Q: The target is the small subunit of acetolactate synthase from Lactobacillales, and the binder is a 73-residue minibinder.

Target sequence: MRRMIIAKLHNVTGIMNRFTAVLNRRQVNILSITAGVTESQDLTHTTFVIEVDHLDEVEQIIKQLNRLIDVIEVADITDLPHVEREVVLIKVSAPPTIRAEIFTMIEPFRVNVVDVNLENVTIQLTGDSAKIEALIDVVSPYGILNMARTGSAGFERG

Starting design: SAEEAARRLYRMHRSFLTMFLRVLGPLMTPAERRRFDRIAARILDAAGRGDLDRLAREEARMRDLLNRVLARY

Predicted starting complex, target first:
């Protein structure tokens, strides 16, 4: 099962190393980790997405993360009302003979085209995980030459 | 031939619509799914008849529907 966990951390040297060490010790399948400073330079917001078999594993991870001195709060927001967004860049094989077809297929996504050359195009999309995965599935038959994903940033609604 | 071109157009659209349903169907509400099915039937009918003006109109309606679905995500 996919779980989205958010953490508010003090912005201190070594915090991300200690944070990820908890996950490594549990051999958790990490799908993404996204972190950045907040409006306060002393605080970072971290969003991590993991794959687990049981909710008990998530509860144990959260308990261990809460024991770290520089972790202010940790919450599993997967089943709570929340917002999330990720940015993806995809370089798609798009020679002139099929390029018009590709643009027709991806038009509903309203992607940004950020690079064009003779044999390929690079597209950018911002969306939640379902939208990102749908775009990947649509363009995959044409050939994905390169892809970069930021991972999701998220927090609770309200 | 015109008949052969229409059959190719029909098969191409059927393939695209099948893929869109597989990929985007899980993201649709039941009402959006019913609208997708109606527009898809009109696309295939227009393609099969070689009615390019009607095909273009129905393709635009499908793009608009899929864009609205995806805008929630």
């Amino acid at each position: 099962m996919r779980r989205m966990i958010i953490a508010k951390l003090h912005n201190v040297t070594g915090i991300m190393n200690r944070f990820t060490a908890v996950l490594n010790r549990r051999q958790v399948n990490i799908l993404s980790i996204t972190a950045g400073v907040t409006e306060s330079q002393d605080l970072t917001h971290t969003t991590f997405v993991i794959e687990v078999d049981h909710l008990d594993e998530v509860e144990q991870i959260i308990k261990q993360l809460n024991r770290l001195i520089d972790v202010i709060e940790v919450a599993d927001i997967t089943d709570l009302p929340h917002v999330e967004r990720e940015v993806v860049l995809i370089k798609v094989s798009a020679p002139p003979t099929i390029r018009a077809e590709i643009f027709t297929m991806i038009e509903p996504f309203r992607v940004n085209v950020v690079d064009v050359n003779l044999e390929n195009v690079t597209i950018q999309l911002t969306g939640d995980s379902a939208k990102i995965e749908a775009l990947i599935d649509v363009v995959s038959p044409y050939g994905i030459l390169n892809m970069a994903r930021t991972g999701s940033a998220g927090f609770e609604r309200g | 031939s015109a008949e052969e071109a229409a059959r190719r157009l029909y098969r191409m659209h059927r393939s695209f619509l099948t893929m869109f349903l597989r990929v985007l169907g899980p993201l649709m509400t039941p009402a959006e799914r019913r609208r997708f099915d109606r527009i898809a039937a009109r696309i295939l009918d227009a393609a099969g008849r070689g009615d390019l003006d009607r095909l273009a109109r129905e393709e635009a309606r499908m793009r608009d529907l899929l864009n609205r679905v995806l805008a929630r995500y």

How does this design sit on the target?

A: All structures and binding changes here are computed, with no confirmation by measurement. On the binder's first helix, F16, M19 and F20 gather around the target's M105, while V23 meets the target's A134 and D137. On its third helix, R63, L66, N67 and L70 cover the target's E107 to R110. The binder ends at Y73, whose backbone hydrogen-bonds to that of the target's D128.

Q: What does L27→F do to binding?

A: A large predicted decline. The binder's L27, on the first helix, only grazes the target's A130 and A134. With phenylalanine, the binder cannot be placed reliably, perhaps because there is too little room for a rigid ring.

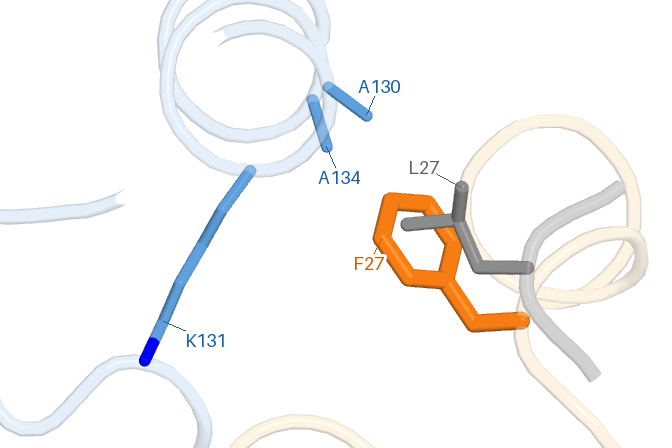
L27→F, with the old side chain in gray, the new one in orange and the target's A130, K131 and A134 in blue. Throughout, dashed lines are the polar contacts of just the one model drawn; some don't hold up in repeat predictions, and the text doesn't count them.

Q: Is binding enhanced by L70→Y?

A: No, it is predicted to be greatly diminished. L70 nestles against the target's P108, F109 and K131, and its backbone hydrogen-bonds to K131. The mutant has no dependable bound structure, suggesting that tyrosine is too large or polar for this spot.

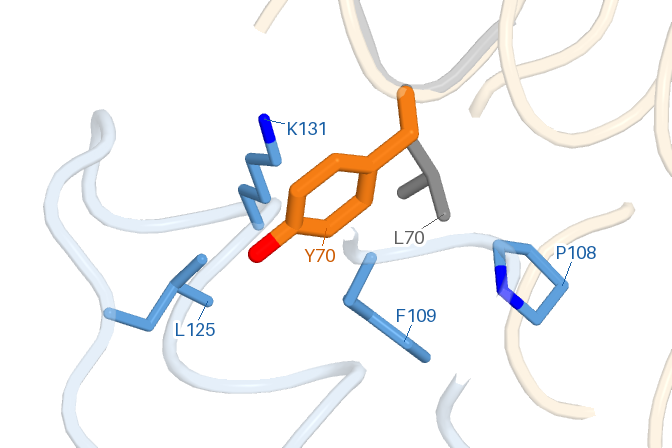
L70→Y, laid onto the earlier design's pose, near the target's P108, F109, L125 and K131.

Q: Is the L66→F mutant a stronger binder?

A: No, it is expected to be far weaker. L66 rests on the target's P108. Aromatic rings often pair well with proline, but this mutant's placement is uncertain, so the ring may not fit. The starting design remains the best so far.

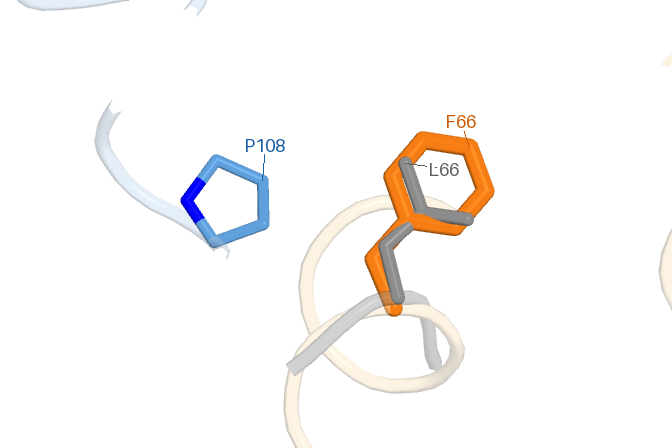
L66→F beside the target's P108.

Q: Do L27→M, R63→N and N67→Q together improve or worsen binding?

A: They improve predicted binding, and all three are carried forward. Flexible M27 settles against the target's A130, which leucine only brushed. N63 keeps contact with the target's E107. Q67 still meets the target's P108 and R110, though without asparagine's hydrogen bond to the P108 backbone, and the binder's F20 now reaches P108 too. Closer packing may explain the gain, but no single mutation can be credited.

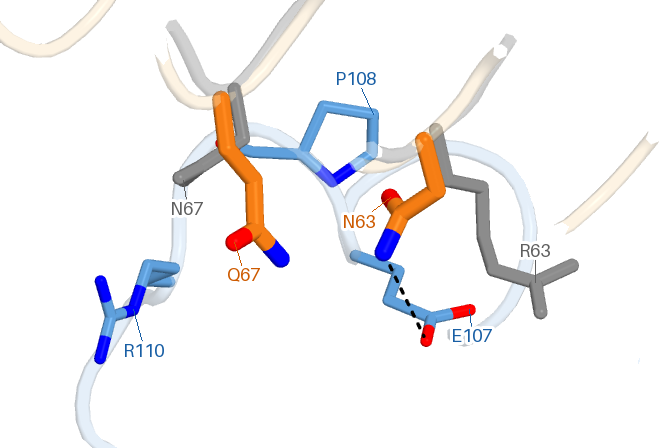
N67→Q and R63→N beside the target's E107, P108 and R110.

Q: Briefly, what is the consequence of Y73→H?

A: A predicted improvement, so H73 joins the best design so far. Histidine keeps the backbone hydrogen bond with the target's D128 and the contact with K131. It gives up the target's A130 but adds a hydrogen bond to D128, which probably favors a compact polar partner.

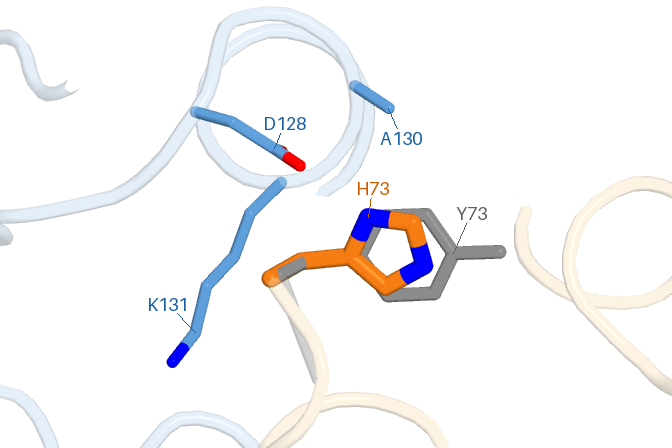
Y73→H with the target's D128, A130 and K131.

Q: Does M19→H enhance binding?

A: No, modelled binding is diminished. Like methionine, histidine touches the target's M105 and V138, and it adds a hydrogen bond to the backbone of D137. That bond may not repay the cost of putting a polar ring among nonpolar neighbors.

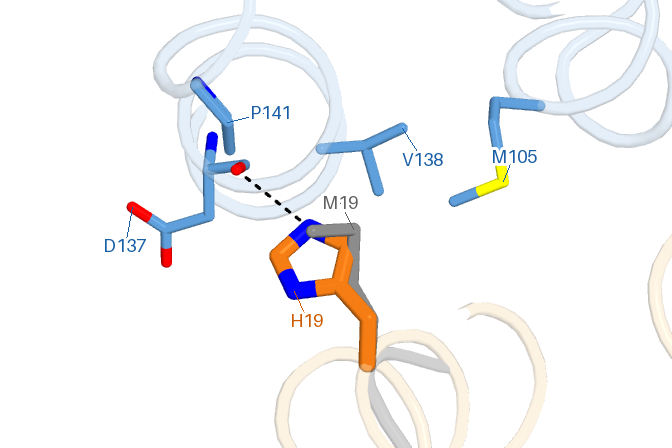
M19→H among the target's M105, D137, V138 and P141.

Q: Does F16→R make a stronger binder?

A: Yes, far stronger in the prediction, and R16 is carried forward. Phenylalanine lies against the target's E101 and M105. Arginine retains the M105 contact and forms a salt bridge with E101, although the binder's M19 loses touch with the target's V138. Its long chain and positive tip seem to suit this partly nonpolar, partly acidic patch.

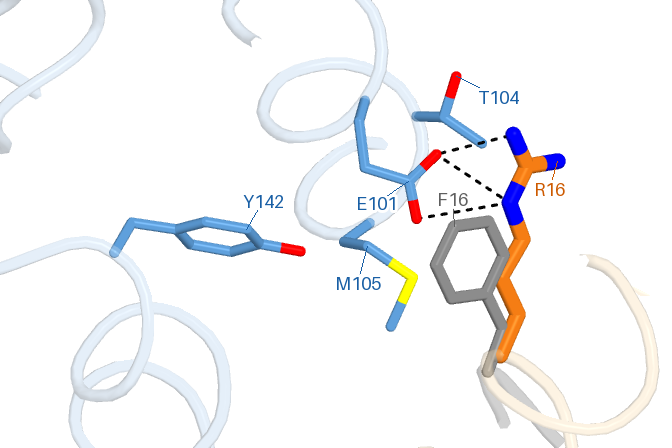
F16→R with the target's E101, T104, M105 and Y142.

Q: Can you tell me whether M27→L, N63→F and L70→F improve or worsen binding?

A: They worsen predicted binding sharply. In the best design so far, M27 meets the target's A130, N63 now hydrogen-bonds to E107, and L70 sits by P108 and F109. The mutant's binding mode is unresolved. Crowding at 70 would echo the tyrosine result, but the three effects cannot be separated.

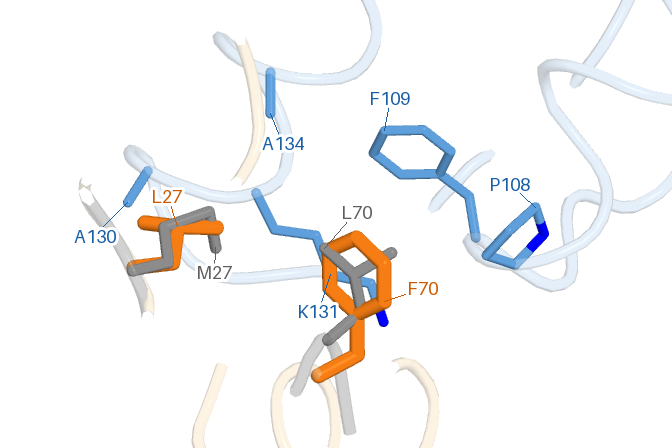
L70→F and M27→L near the target's P108, F109, A130, K131 and A134.

Q: How would you sum up N63→R, L70→E and H73→Q together?

A: A steep decline in computed binding, with no trustworthy complex. The mutations replace side chains that hydrogen-bond to the target's E107 and D128, and put a charge where leucine covers P108 and F109. Burying glutamate is a plausible cost, though it is not isolated here.

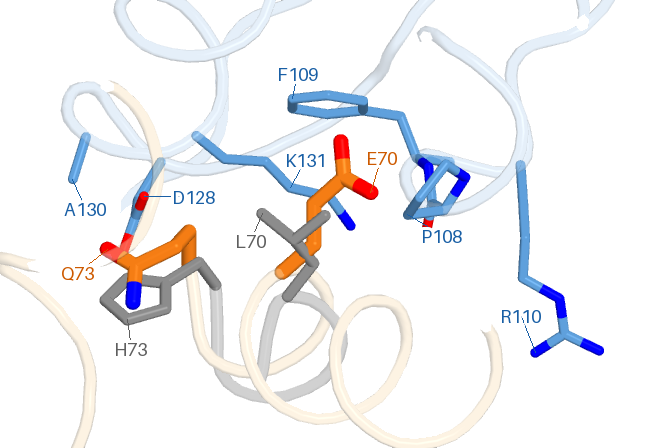
H73→Q and L70→E, laid onto the earlier design's pose, near the target's P108, F109, D128 and K131.

Q: Is binding enhanced by V23→A?

A: No, it is predicted to be essentially unaltered, so V23 stays. Valine contacts the target's A134, D137 and V138, which alanine hardly reaches. Meanwhile the binder's M19 regains V138 and its L24 meets the target's F109, which may compensate.

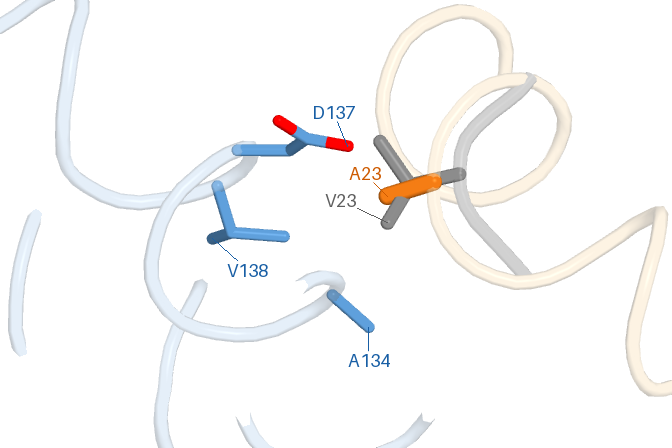
V23→A facing the target's A134, D137 and V138.

Q: Is the mutant with M19→H, F20→M and H73→R a stronger binder?

A: No, it is modelled as much weaker. H19 hydrogen-bonds to the backbone of the target's D137 and touches V138, and R73 forms a salt bridge with D128. However, position 19 loses the target's M105 and position 20 loses P108. The new polar contacts apparently fail to make up for lost nonpolar packing.

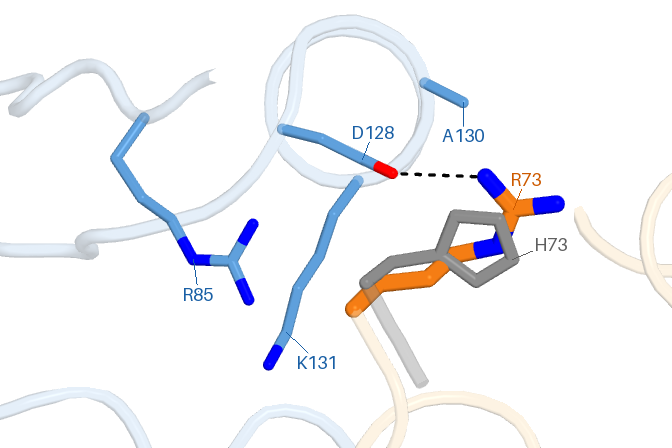
H73→R with the target's R85, D128, A130 and K131.

Q: Do L24→I, Q67→L and L70→E improve or worsen binding?

A: They greatly worsen it in the prediction. L24 skims the target's F109 and A134, Q67 lies along P108 and R110, and L70 covers P108 and F109. The mutant's contacts are too uncertain to read. Glutamate at 70 is again a suspect, but again has company.

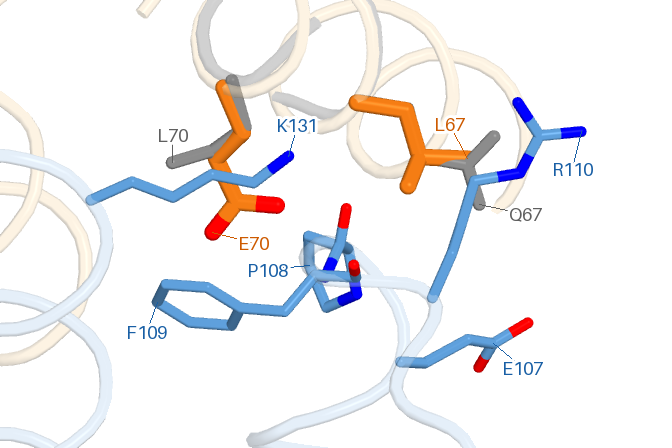
L70→E and Q67→L, laid onto the earlier design's pose, near the target's P108, F109, R110 and K131.

Q: In short, what follows from L66→D?

A: A large drop in predicted binding. Aspartate still touches the target's P108, but the binder's F20 loses that proline and N63 loses its hydrogen bond to the target's E107. A short, charged side chain seems a poor cover for the proline ring and may unsettle its neighbors.

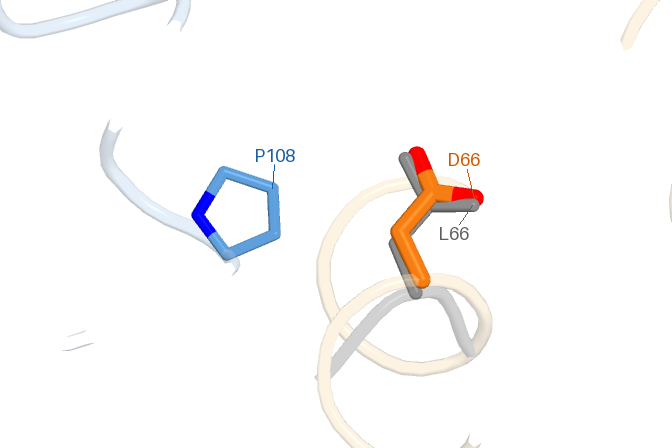
L66→D next to the target's P108.

Q: Does Q67→R enhance binding?

A: No, computed binding is diminished. Arginine keeps glutamine's contacts with the target's P108 and R110 and adds a salt bridge to E107. But it brings positive charge close to R110, and the binder's N63 loses E107 altogether. Those costs probably outweigh the bridge.

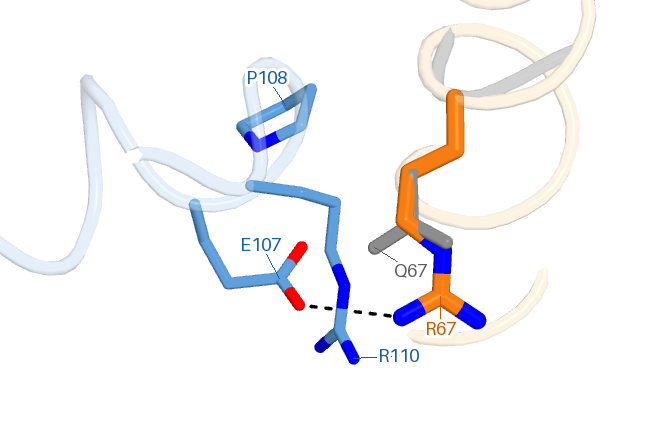
Q67→R among the target's E107, P108 and R110.

Q: Is the R16→M mutant a stronger binder?

A: No, it is predicted to be weaker. Methionine preserves contact with the target's M105 but loses the salt bridge to E101, and the binder's N63 no longer hydrogen-bonds to the target's E107. Together with the phenylalanine comparison, this suggests that nonpolar contact is only part of what position 16 offers.

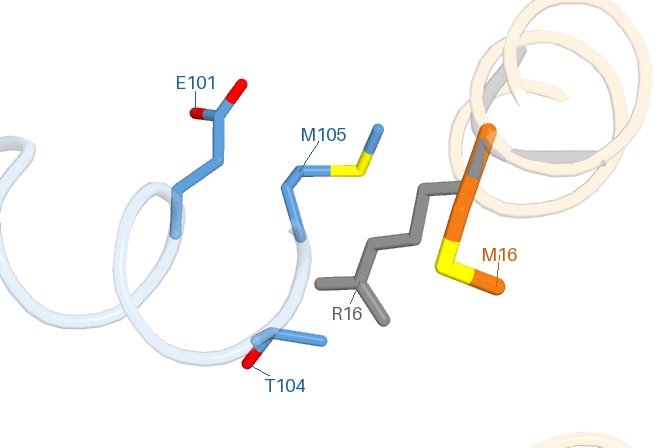
R16→M with the target's E101, T104 and M105.

Q: Does N63→R alone improve or worsen binding?

A: Neither; the prediction looks neutral, and N63 stays. Arginine remains against the target's E107, exchanging a hydrogen bond for a salt bridge. Either polar partner appears to serve.

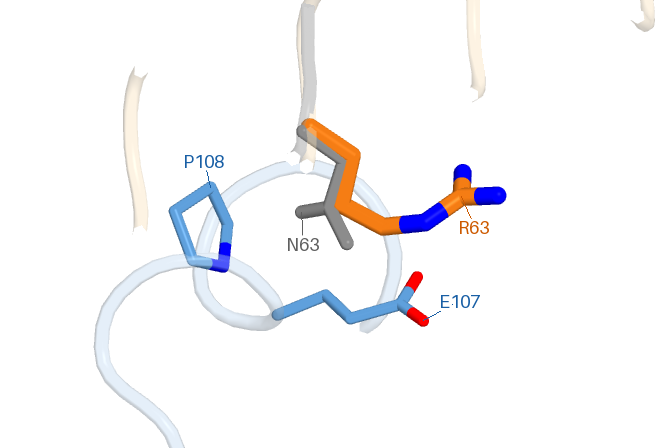
N63→R beside the target's E107 and P108.

Q: What is the short verdict on R16→K, F20→K and L70→I?

A: A severe predicted decline, with no reliable binding arrangement. Lysine at 16 could in principle still pair with the target's E101, but at 20 it puts a charge where phenylalanine covers M105 and P108. Isoleucine changes the shape presented to the target's F109. Any of these could contribute.

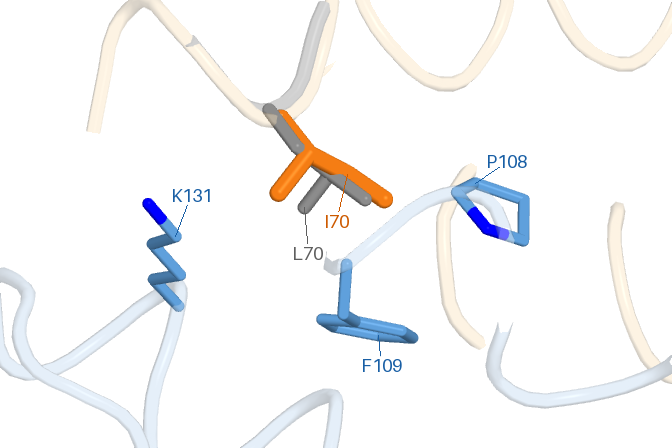
L70→I near the target's P108, F109 and K131.

Q: Is binding enhanced by V23→L?

A: No, it is expected to be greatly diminished. Leucine keeps the target's D137 but loses A134 and V138, although the binder's M19 regains V138. Since alanine is tolerated, the likely problem is a side chain too long to sit against this target helix.

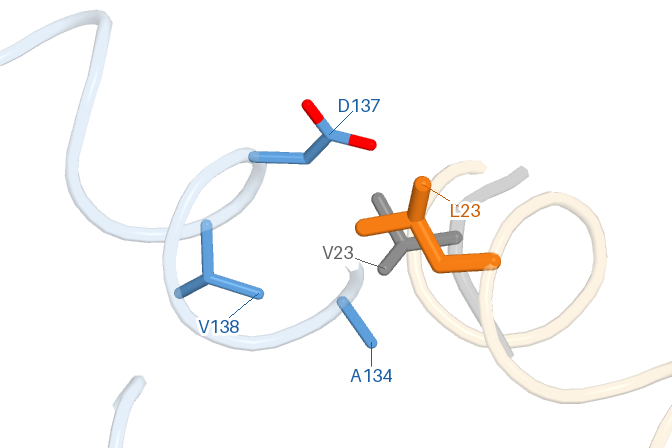
V23→L facing the target's A134, D137 and V138.

Q: Do R16→E, F20→M and Q67→D make a stronger binder?

A: No, a far weaker one by prediction, and where it sits is unclear. E16 replaces the partner of the target's E101 with a like charge, M20 removes the ring spanning the target's M105 and P108, and D67 may bring an acid near E107. Repulsion and poorer packing are both plausible.

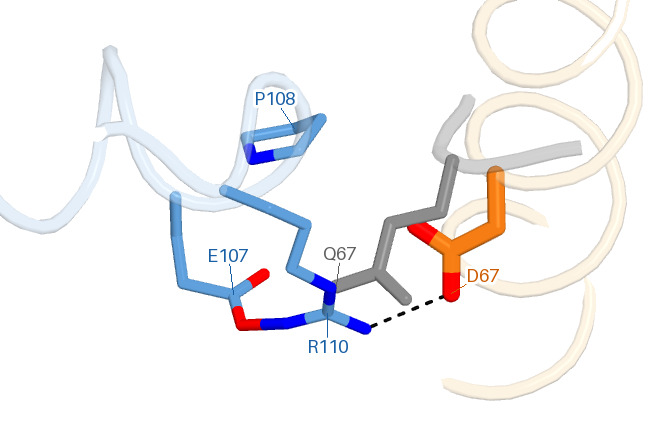
Q67→D near the target's E107, P108 and R110.

Q: Which design is best overall?

A: The one carrying F16→R, L27→M, R63→N, N67→Q and Y73→H. It is predicted to bind far better than the start, with a confidently modelled interface.

Its sequence: SAEEAARRLYRMHRSRLTMFLRVLGPMMTPAERRRFDRIAARILDAAGRGDLDRLAREEARMNDLLQRVLARH

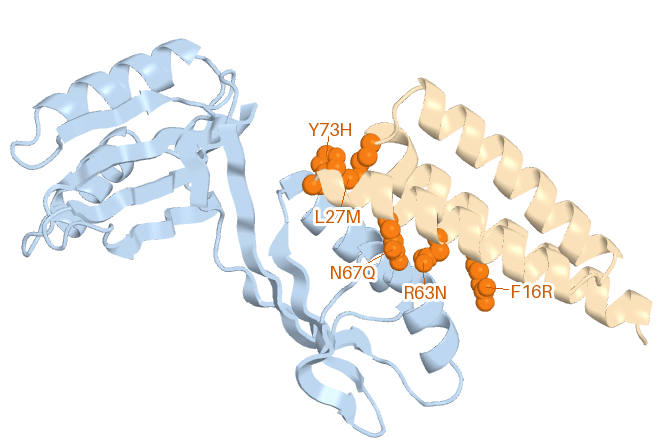
The whole final complex, with the target in pale blue, the binder in pale orange and side chains that differ from the start as orange spheres.

Q: What does this target want from a binder?

A: The predictions favor a closely fitted nonpolar center, with the binder's M19, F20, L66 and L70 covering the target's M105, P108 and F109. Leucine does best among the residues tried at 66 and 70, while the support for F20 comes only from combined mutations. Position 23 favors something small, valine or alanine, against the target's A134, and flexible methionine is accommodated at 27.

Around that center, the predictions favor partners for the target's acids: arginine at 16 for E101, histidine at 73 for D128, and asparagine or arginine at 63 for E107. At 67, neutral glutamine fares better than arginine beside the target's R110.

They disfavor aromatic rings at 27, 66 and 70, leucine at 23, histidine at 19 and charges in the nonpolar center. An added hydrogen bond or salt bridge is not expected to help when it comes at the expense of packing or brings like charges together.